# Tuning a minibinder against an Imperialibacter PIN domain protein

Target, a PIN domain-containing protein from Imperialibacter: MKIIVDTNIVFIGILNSSGNIGRLLIHSKAILEFYSSEYLFVEIESHFPKLLTLTNLGSDELSELIATVTSDITFLSDSFLSNSSLKSAYDIVKDIDADDLLFVAMASNVPDAKLWTGDKKLYGGLLKKGVSNVITTADLLTYLNKRSAE

Starting binder, 63 residues: RRKRRKRKNFRRIQRGKKLFKRVLEEFKEAEEEGNEEEMEELLDILKIVVSLMIYYYKLLRRA

Structure prediction before any mutation:
Amino acid sequence: MKIIVDTNIVFIGILNSSGNIGRLLIHSKAILEFYSSEYLFVEIESHFPKLLTLTNLGSDELSELIATVTSDITFLSDSFLSNSSLKSAYDIVKDIDADDLLFVAMASNVPDAKLWTGDKKLYGGLLKKGVSNVITTADLLTYLNKRSAE
Amino acid sequence: RRKRRKRKNFRRIQRGKKLFKRVLEEFKEAEEEGNEEEMEELLDILKIVVSLMIYYYKLLRRA
């Protein structure tokens, strides 16, 4: 299953790497194919001082944690996003959270991919607009439990 | 010197994020006016701003 990972998912994984999201990011590569935008690292870097404070780590330790959390993610170039996919994603997110523009656009450009989000506003807004290629952490855990029982 | 270069590139990223949001605001205005040519230009500019921020991130991590 192909999964688009956004900034919020990665931040939760960094802040609580032993939680469900952290374990999914680090330990599910045999079943889940993680993709994201290179812009994700720009977001992580722009929040690096806050992450240092919240984790109480040194700079090198935080950089190593980030590398661990993101090591199984394939990063795609945003230069391949069409203007039409960016416009369609903007129409979806403009009333929800424009910061998710690139990740919503990327989810439309990777065949059979689902956008993984923990943002209930984004999830509900996408479903309300008829966008079905979204998945929650609970749905991912249910999927993996079914795979391991079978 | 490395610290100074890191702070410079971090500030460039922060300025880039402000520009990204400004471009989206201008895109909204162009959409309300029905100016499809400006909308296309602003999406092109948006991708350039993103590419520049990624470039500054890569410089910052090399420092």

The binder's two helices lie across a mostly helical site. One side presents target E38, Y39, F41, V42, E43, E45 and S46, and the other includes N83, L86, K87, Y90, D91, K94, L101 and L102. All structures and binding outcomes here are computed predictions, with nothing measured in an assay. Every mutation is in the binder.

## Variant 1

Q: F10 rests on target S46 and P49, and I54 on target E38, Y39 and V42. Does F10Y/I54V compromise predicted binding relative to the starting design?

A: No, it roughly matches it. Y10 only grazes the target and V54 keeps just target E38, but new packing elsewhere may compensate. The starting design stays.

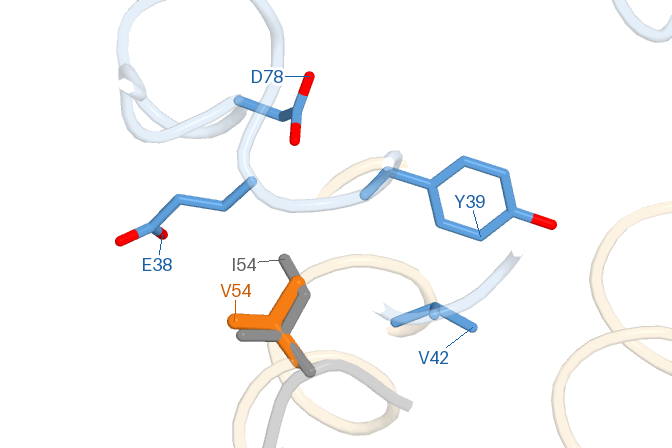
I54V beside target E38, Y39, V42 and D78, with the old side chain gray, the new one orange and the target blue. In every panel, a dashed line is a polar contact in that particular model; a bond that most other predictions lack is treated as absent in the text.

## Variant 2

Q: E40 hydrogen-bonds to target N83, and L60 lies against target E45. Is E40L/L60F predicted to bind more strongly, more weakly or the same?

A: Much more weakly. F60 still meets target E45, but leucine at 40 cannot hydrogen-bond to target N83, a plausible part of the cost.

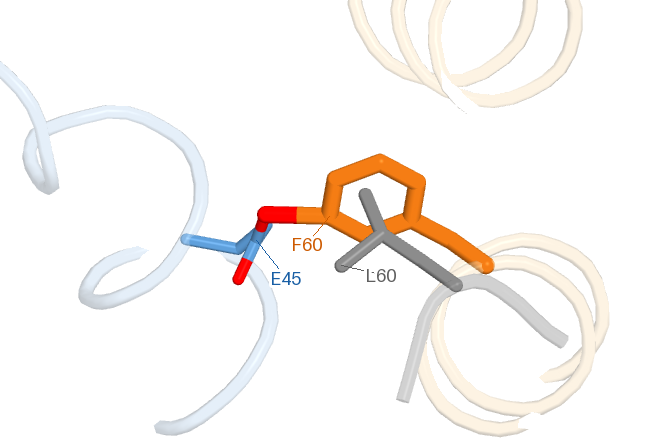
L60F beside target E45.

## Variant 3

Q: E40 and L43 both contact target N83. Does E40D/L43F make the modelled binder stickier?

A: No, less sticky. F43 reaches target L86, K87 and Y90, but D40 loses the hydrogen bond. Aspartate keeps the charge yet may be too short.

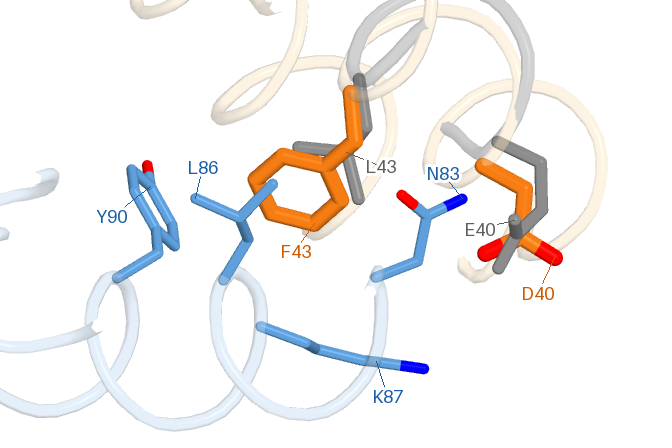
L43F/E40D with target N83, L86, K87 and Y90.

## Variant 4

Q: F10 sits on target S46 and P49, while L46 brushes target L101. Is F10Y/L46A predicted to bind worse than the best design so far?

A: Yes, worse. Y10 retains only target S46, and A46 has no lasting contact. F10Y was tolerated in variant 1, so suspicion falls on the lost hydrophobic bulk at 46.

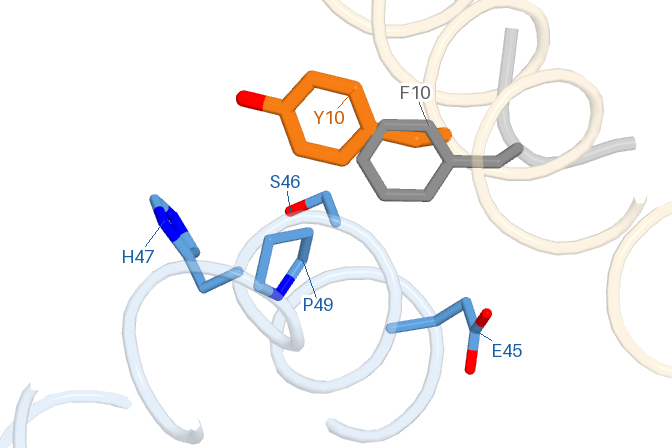
F10Y with target E45, S46, H47 and P49.

## Variant 5

Q: I13 skims target V42, E45 and S46, and L60 leans on target E45. Does I13T/L60A impair predicted binding?

A: Yes, it does. T13 remains marginal, A60 loses its contact, and binder F10 slips off target S46. Smaller side chains may leave this end poorly supported.

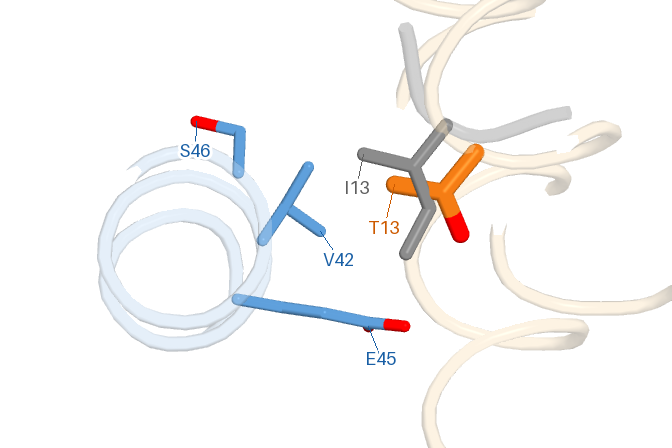
I13T near target V42, E45 and S46.

## Variant 6

Q: F10 touches target S46 and P49, and E31 pairs with target K94 near the like-charged D91. E40 bonds to target N83, and R61 pairs with target E45. Does F10S/E31M/E40I/R61H improve predicted affinity?

A: No, it is far poorer. M31 settles on target Y90, but two salt bridges, a hydrogen bond and the packing at 10 disappear. No single mutation can be blamed.

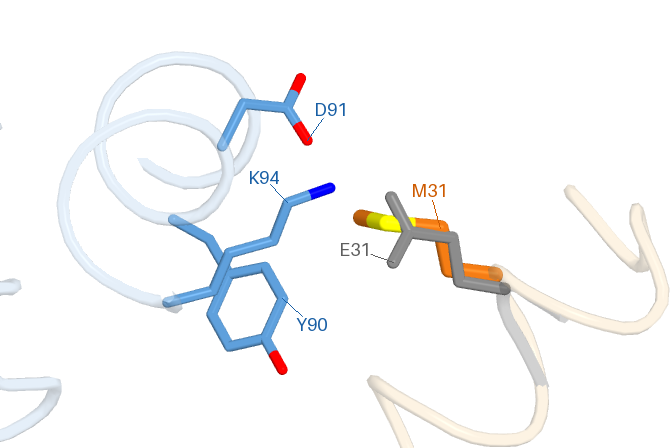
E31M with target Y90, D91 and K94.

## Variant 7

Q: I54 contacts target E38, Y39 and V42, and R61 forms a salt bridge with target E45. Does I54V/R61Y compromise modelled binding?

A: No, it is about level, and the starting design stays. V54 keeps only target E38, and Y61 makes no stable contact. The salt bridge seems dispensable here, perhaps offset by new packing on target S79 and L86.

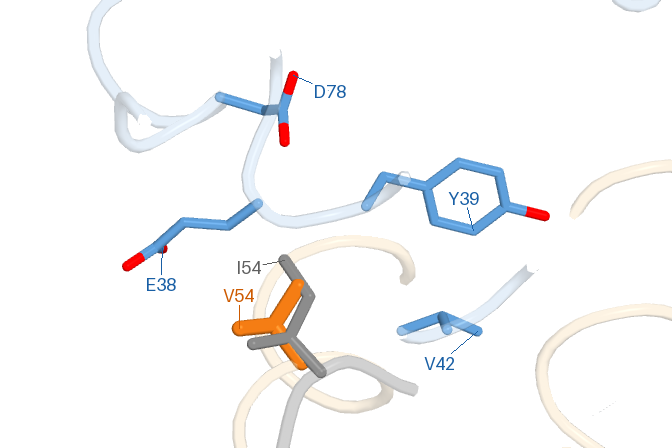
I54V with target E38, Y39, V42 and D78.

## Variant 8

Q: K17 forms a salt bridge with target E43 and a hydrogen bond with S46, while M39 grazes target K87. Where does the prediction put K17G/M39P: stronger, weaker or unchanged?

A: Far weaker, with no reliable bound structure. Glycine removes the lysine's interactions, and both new residues tend to destabilize helices.

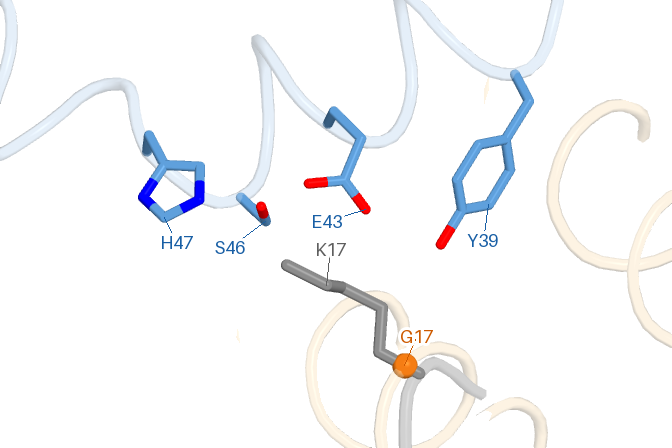
K17G with target Y39, E43, S46 and H47.

## Variant 9

Q: L43 lies against target N83, and L46 is just within reach of target L101. Is L43F/L46D expected to be stickier?

A: No, far less sticky, and its placement is uncertain. L43F also appeared in the milder setback of variant 3, so a charge beside hydrophobic target L101 may add to the damage.

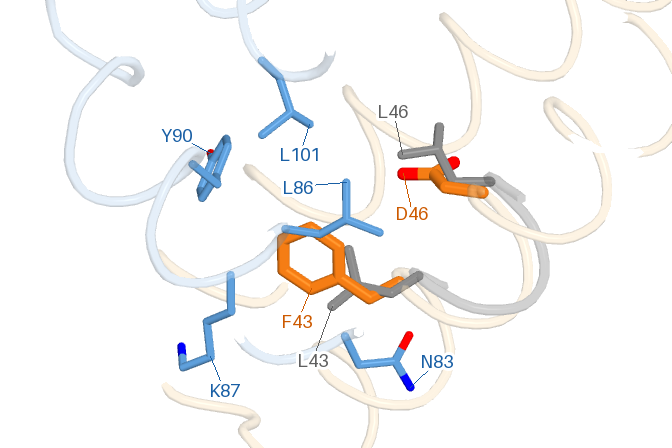
L43F/L46D with target N83, L86, K87, Y90 and L101.

## Variant 10

Q: L24 skims target Y90, A98 and L101, and F27 rests on target Y90. E31 pairs with target K94, and D44 bonds to target N83. Is L24E/F27E/E31H/D44E worse in predicted binding?

A: Yes, much worse, with no dependable binding arrangement. Two glutamates probably suit the nonpolar patch around target Y90 poorly, though the other mutations could contribute.

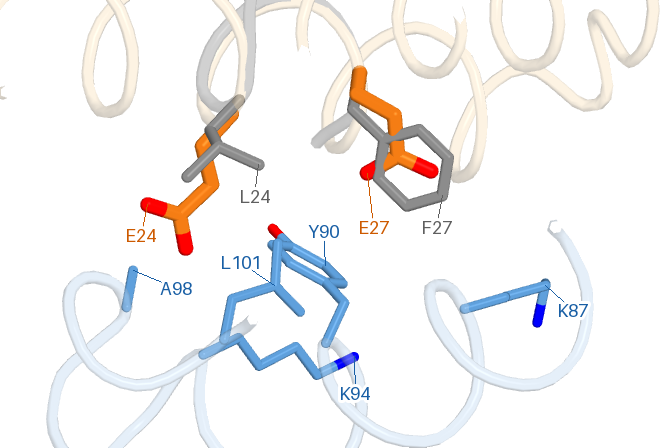
L24E/F27E laid onto the earlier design's pose, with target K87, Y90, K94, A98 and L101.

## Variant 11

Q: I13 lightly contacts target V42, E45 and S46, and K17 engages target E43 and S46. Does I13V/K17Y impair computed binding?

A: Yes, severely. V13 stays peripheral, while Y17 packs against target Y39 and hydrogen-bonds to E43. A neutral ring apparently cannot replace the salt bridge and the bond to target S46.

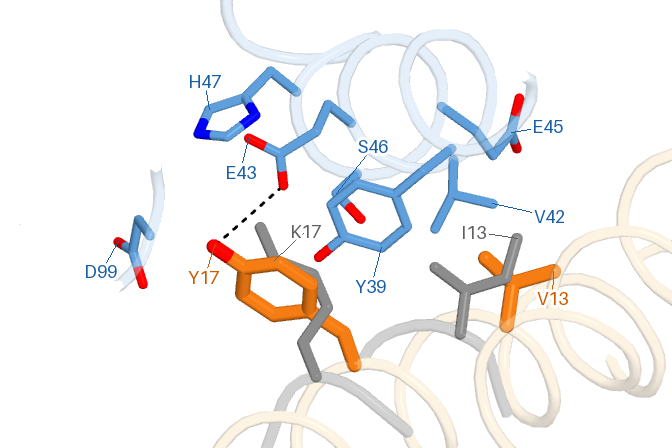
K17Y/I13V with target Y39, V42, E43, E45, S46, H47 and D99.

## Variant 12

Q: F20 brushes target L101 and L102, and L60 meets target E45. Does F20L/L60P give better predicted affinity?

A: No, poorer. L20 only grazes target Y39, and P60 loses contact. Proline may also distort the end of the second helix.

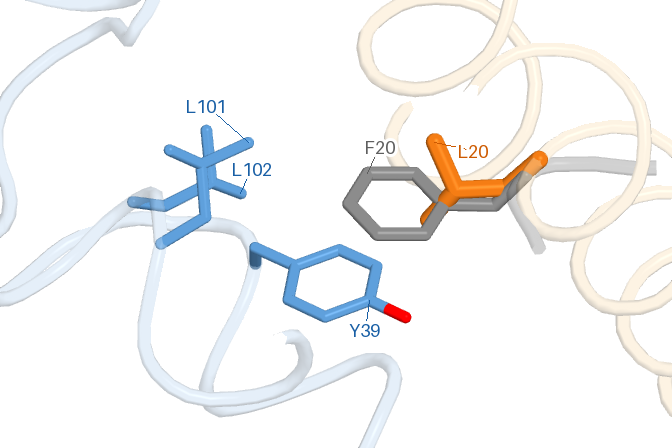
F20L with target Y39, L101 and L102.

## Variant 13

Q: E31 pairs with target K94 but sits near acidic D91, and Y57 lies on target F41 and E45. Does E31Q/Y57V compromise predicted binding?

A: No, it is an improvement and becomes the best design so far. Q31 packs on target Y90 and hydrogen-bonds to both D91 and K94, plausibly keeping a polar link without the repulsion. V57 adds target V42 to its contacts. Either mutation could be responsible.

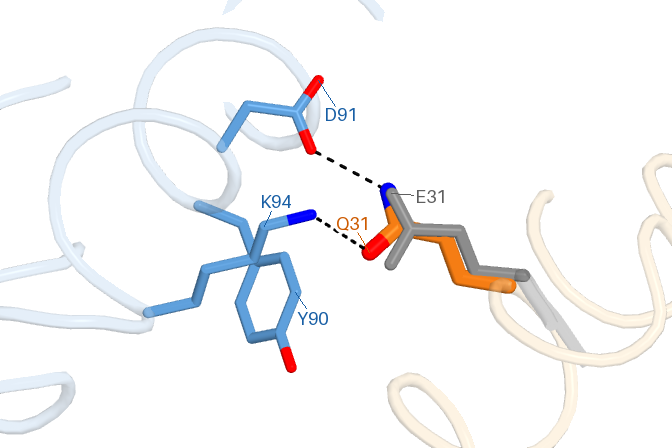
E31Q with target Y90, D91 and K94.

## Variant 14

Q: In the E31Q/Y57V design, K28 grazes target Y90, M39 rests on target K87, V50 contacts target D78 and L102, and L60 skims target E45. Is K28F/M39S/V50L/L60F a stronger, weaker or equal binder in the model?

A: Weaker. F28 gains packing on target Y90, K94 and A98, but binder Q31 loses both hydrogen bonds, perhaps crowded by the ring. L50 trades target L102 for Y39, while S39 and F60 make little or no contact.

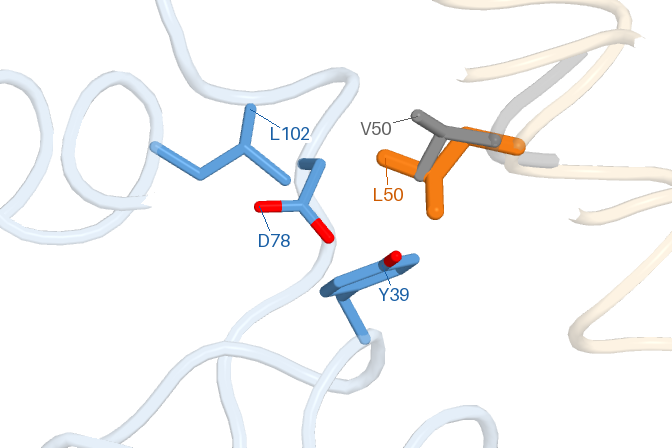
V50L with target Y39, D78 and L102.

## Variant 15

Q: K17 engages target V42, E43 and S46, and F27 sits on target Y90. Does K17Y/F27Y make the binder stickier in the prediction?

A: No, far less sticky, with no trustworthy docked structure. K17Y also featured in variant 11, making the missing lysine the likelier cause.

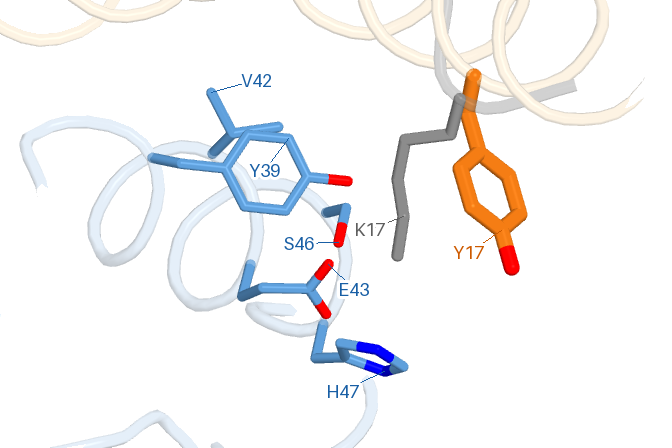
K17Y laid onto the earlier design's pose, with target Y39, V42, E43, S46 and H47.

## Variant 16

Q: K17 pairs with target E43, D44 bonds to target N83, L46 brushes target L101, and V57 covers target F41, V42 and E45. Is K17P/D44G/L46F/V57Y predicted to bind worse?

A: Yes, far worse. F46 packs against target L86 and L101, but P17 and G44 lose their polar links and may weaken both helices. Y57 gives up target V42.

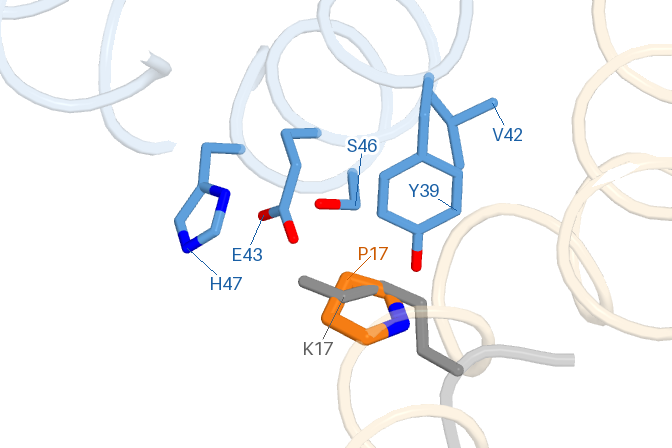
K17P with target Y39, V42, E43, S46 and H47.

## Variant 17

Q: Q14 hydrogen-bonds to the backbone of target S46, and F27 rests on target Y90. M53 contacts target Y39 and V42, and I54 target E38 and Y39. Does Q14L/F27Y/M53A/I54V impair predicted binding?

A: No, it improves it, and all four mutations carry forward. L14 packs against target S46, Y27 keeps Y90, A53 keeps V42 and V54 keeps E38. Binder F20 now reaches target Y39, possibly helped by the smaller residues at 53 and 54, although no mutation's share is isolated.

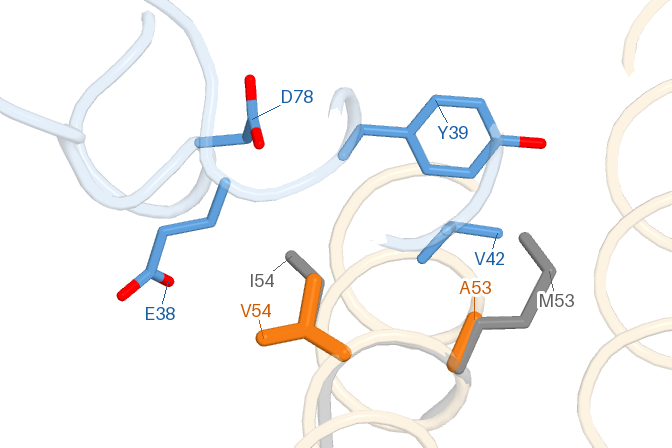
I54V/M53A with target E38, Y39, V42 and D78.

## Variant 18

Q: L24 now packs on target Y90 and L101, and Y27 on target Y90. E36 pairs with target K87, and E40 bonds to target N83. Does L24K/Y27N/E36P/E40Q raise predicted affinity?

A: No, it falls sharply, and the complex is too uncertain to read contacts from. As in variant 10, polar residues at 24 and 27 probably mismatch the nonpolar patch. Proline also removes the charge that paired with target K87.

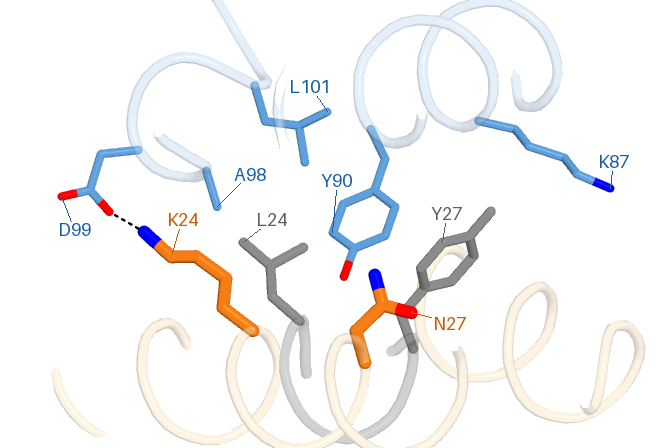
L24K/Y27N with target K87, Y90, A98, D99 and L101.

## The best design and what the target wants

Variant 17 is the best overall, with a confidently modelled interface and better predicted binding than the start. It carries Q14L/F27Y/E31Q/M53A/I54V/Y57V.

Final sequence: RRKRRKRKNFRRILRGKKLFKRVLEEYKEAQEEGNEEEMEELLDILKIVVSLAVYYVKLLRRA

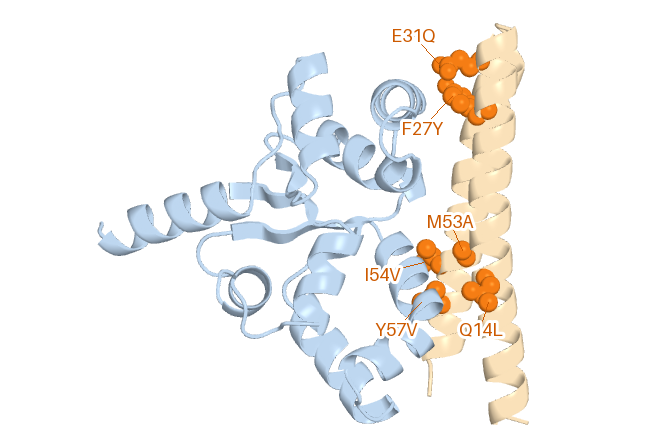
The final complex, with the target pale blue, the binder pale orange and side chains that differ from the start as orange spheres.

The predictions favor lysine at binder position 17, facing target E43 and S46, since every variant replacing it fares far worse. They also favor keeping binder E40 and D44, which join K47 in hydrogen-bonding to target N83. Neutral glutamine at 31 appears to suit the opposite charges of target D91 and K94.

For packing, they favor leucine at 24 and an aromatic ring at 27 against target Y90, with binder F20, L43, L46 and V50 near the target's leucines. Compact nonpolar residues at 53, 54 and 57 fit along target E38 to E45, and leucine is preferred at 60.

The predictions argue against charged or small polar residues at 24, 27 and 46, and against proline or glycine in the helices. Extra bulk is no sure gain, even when it adds contacts. Because every variant combines mutations, these preferences for individual positions remain inferences.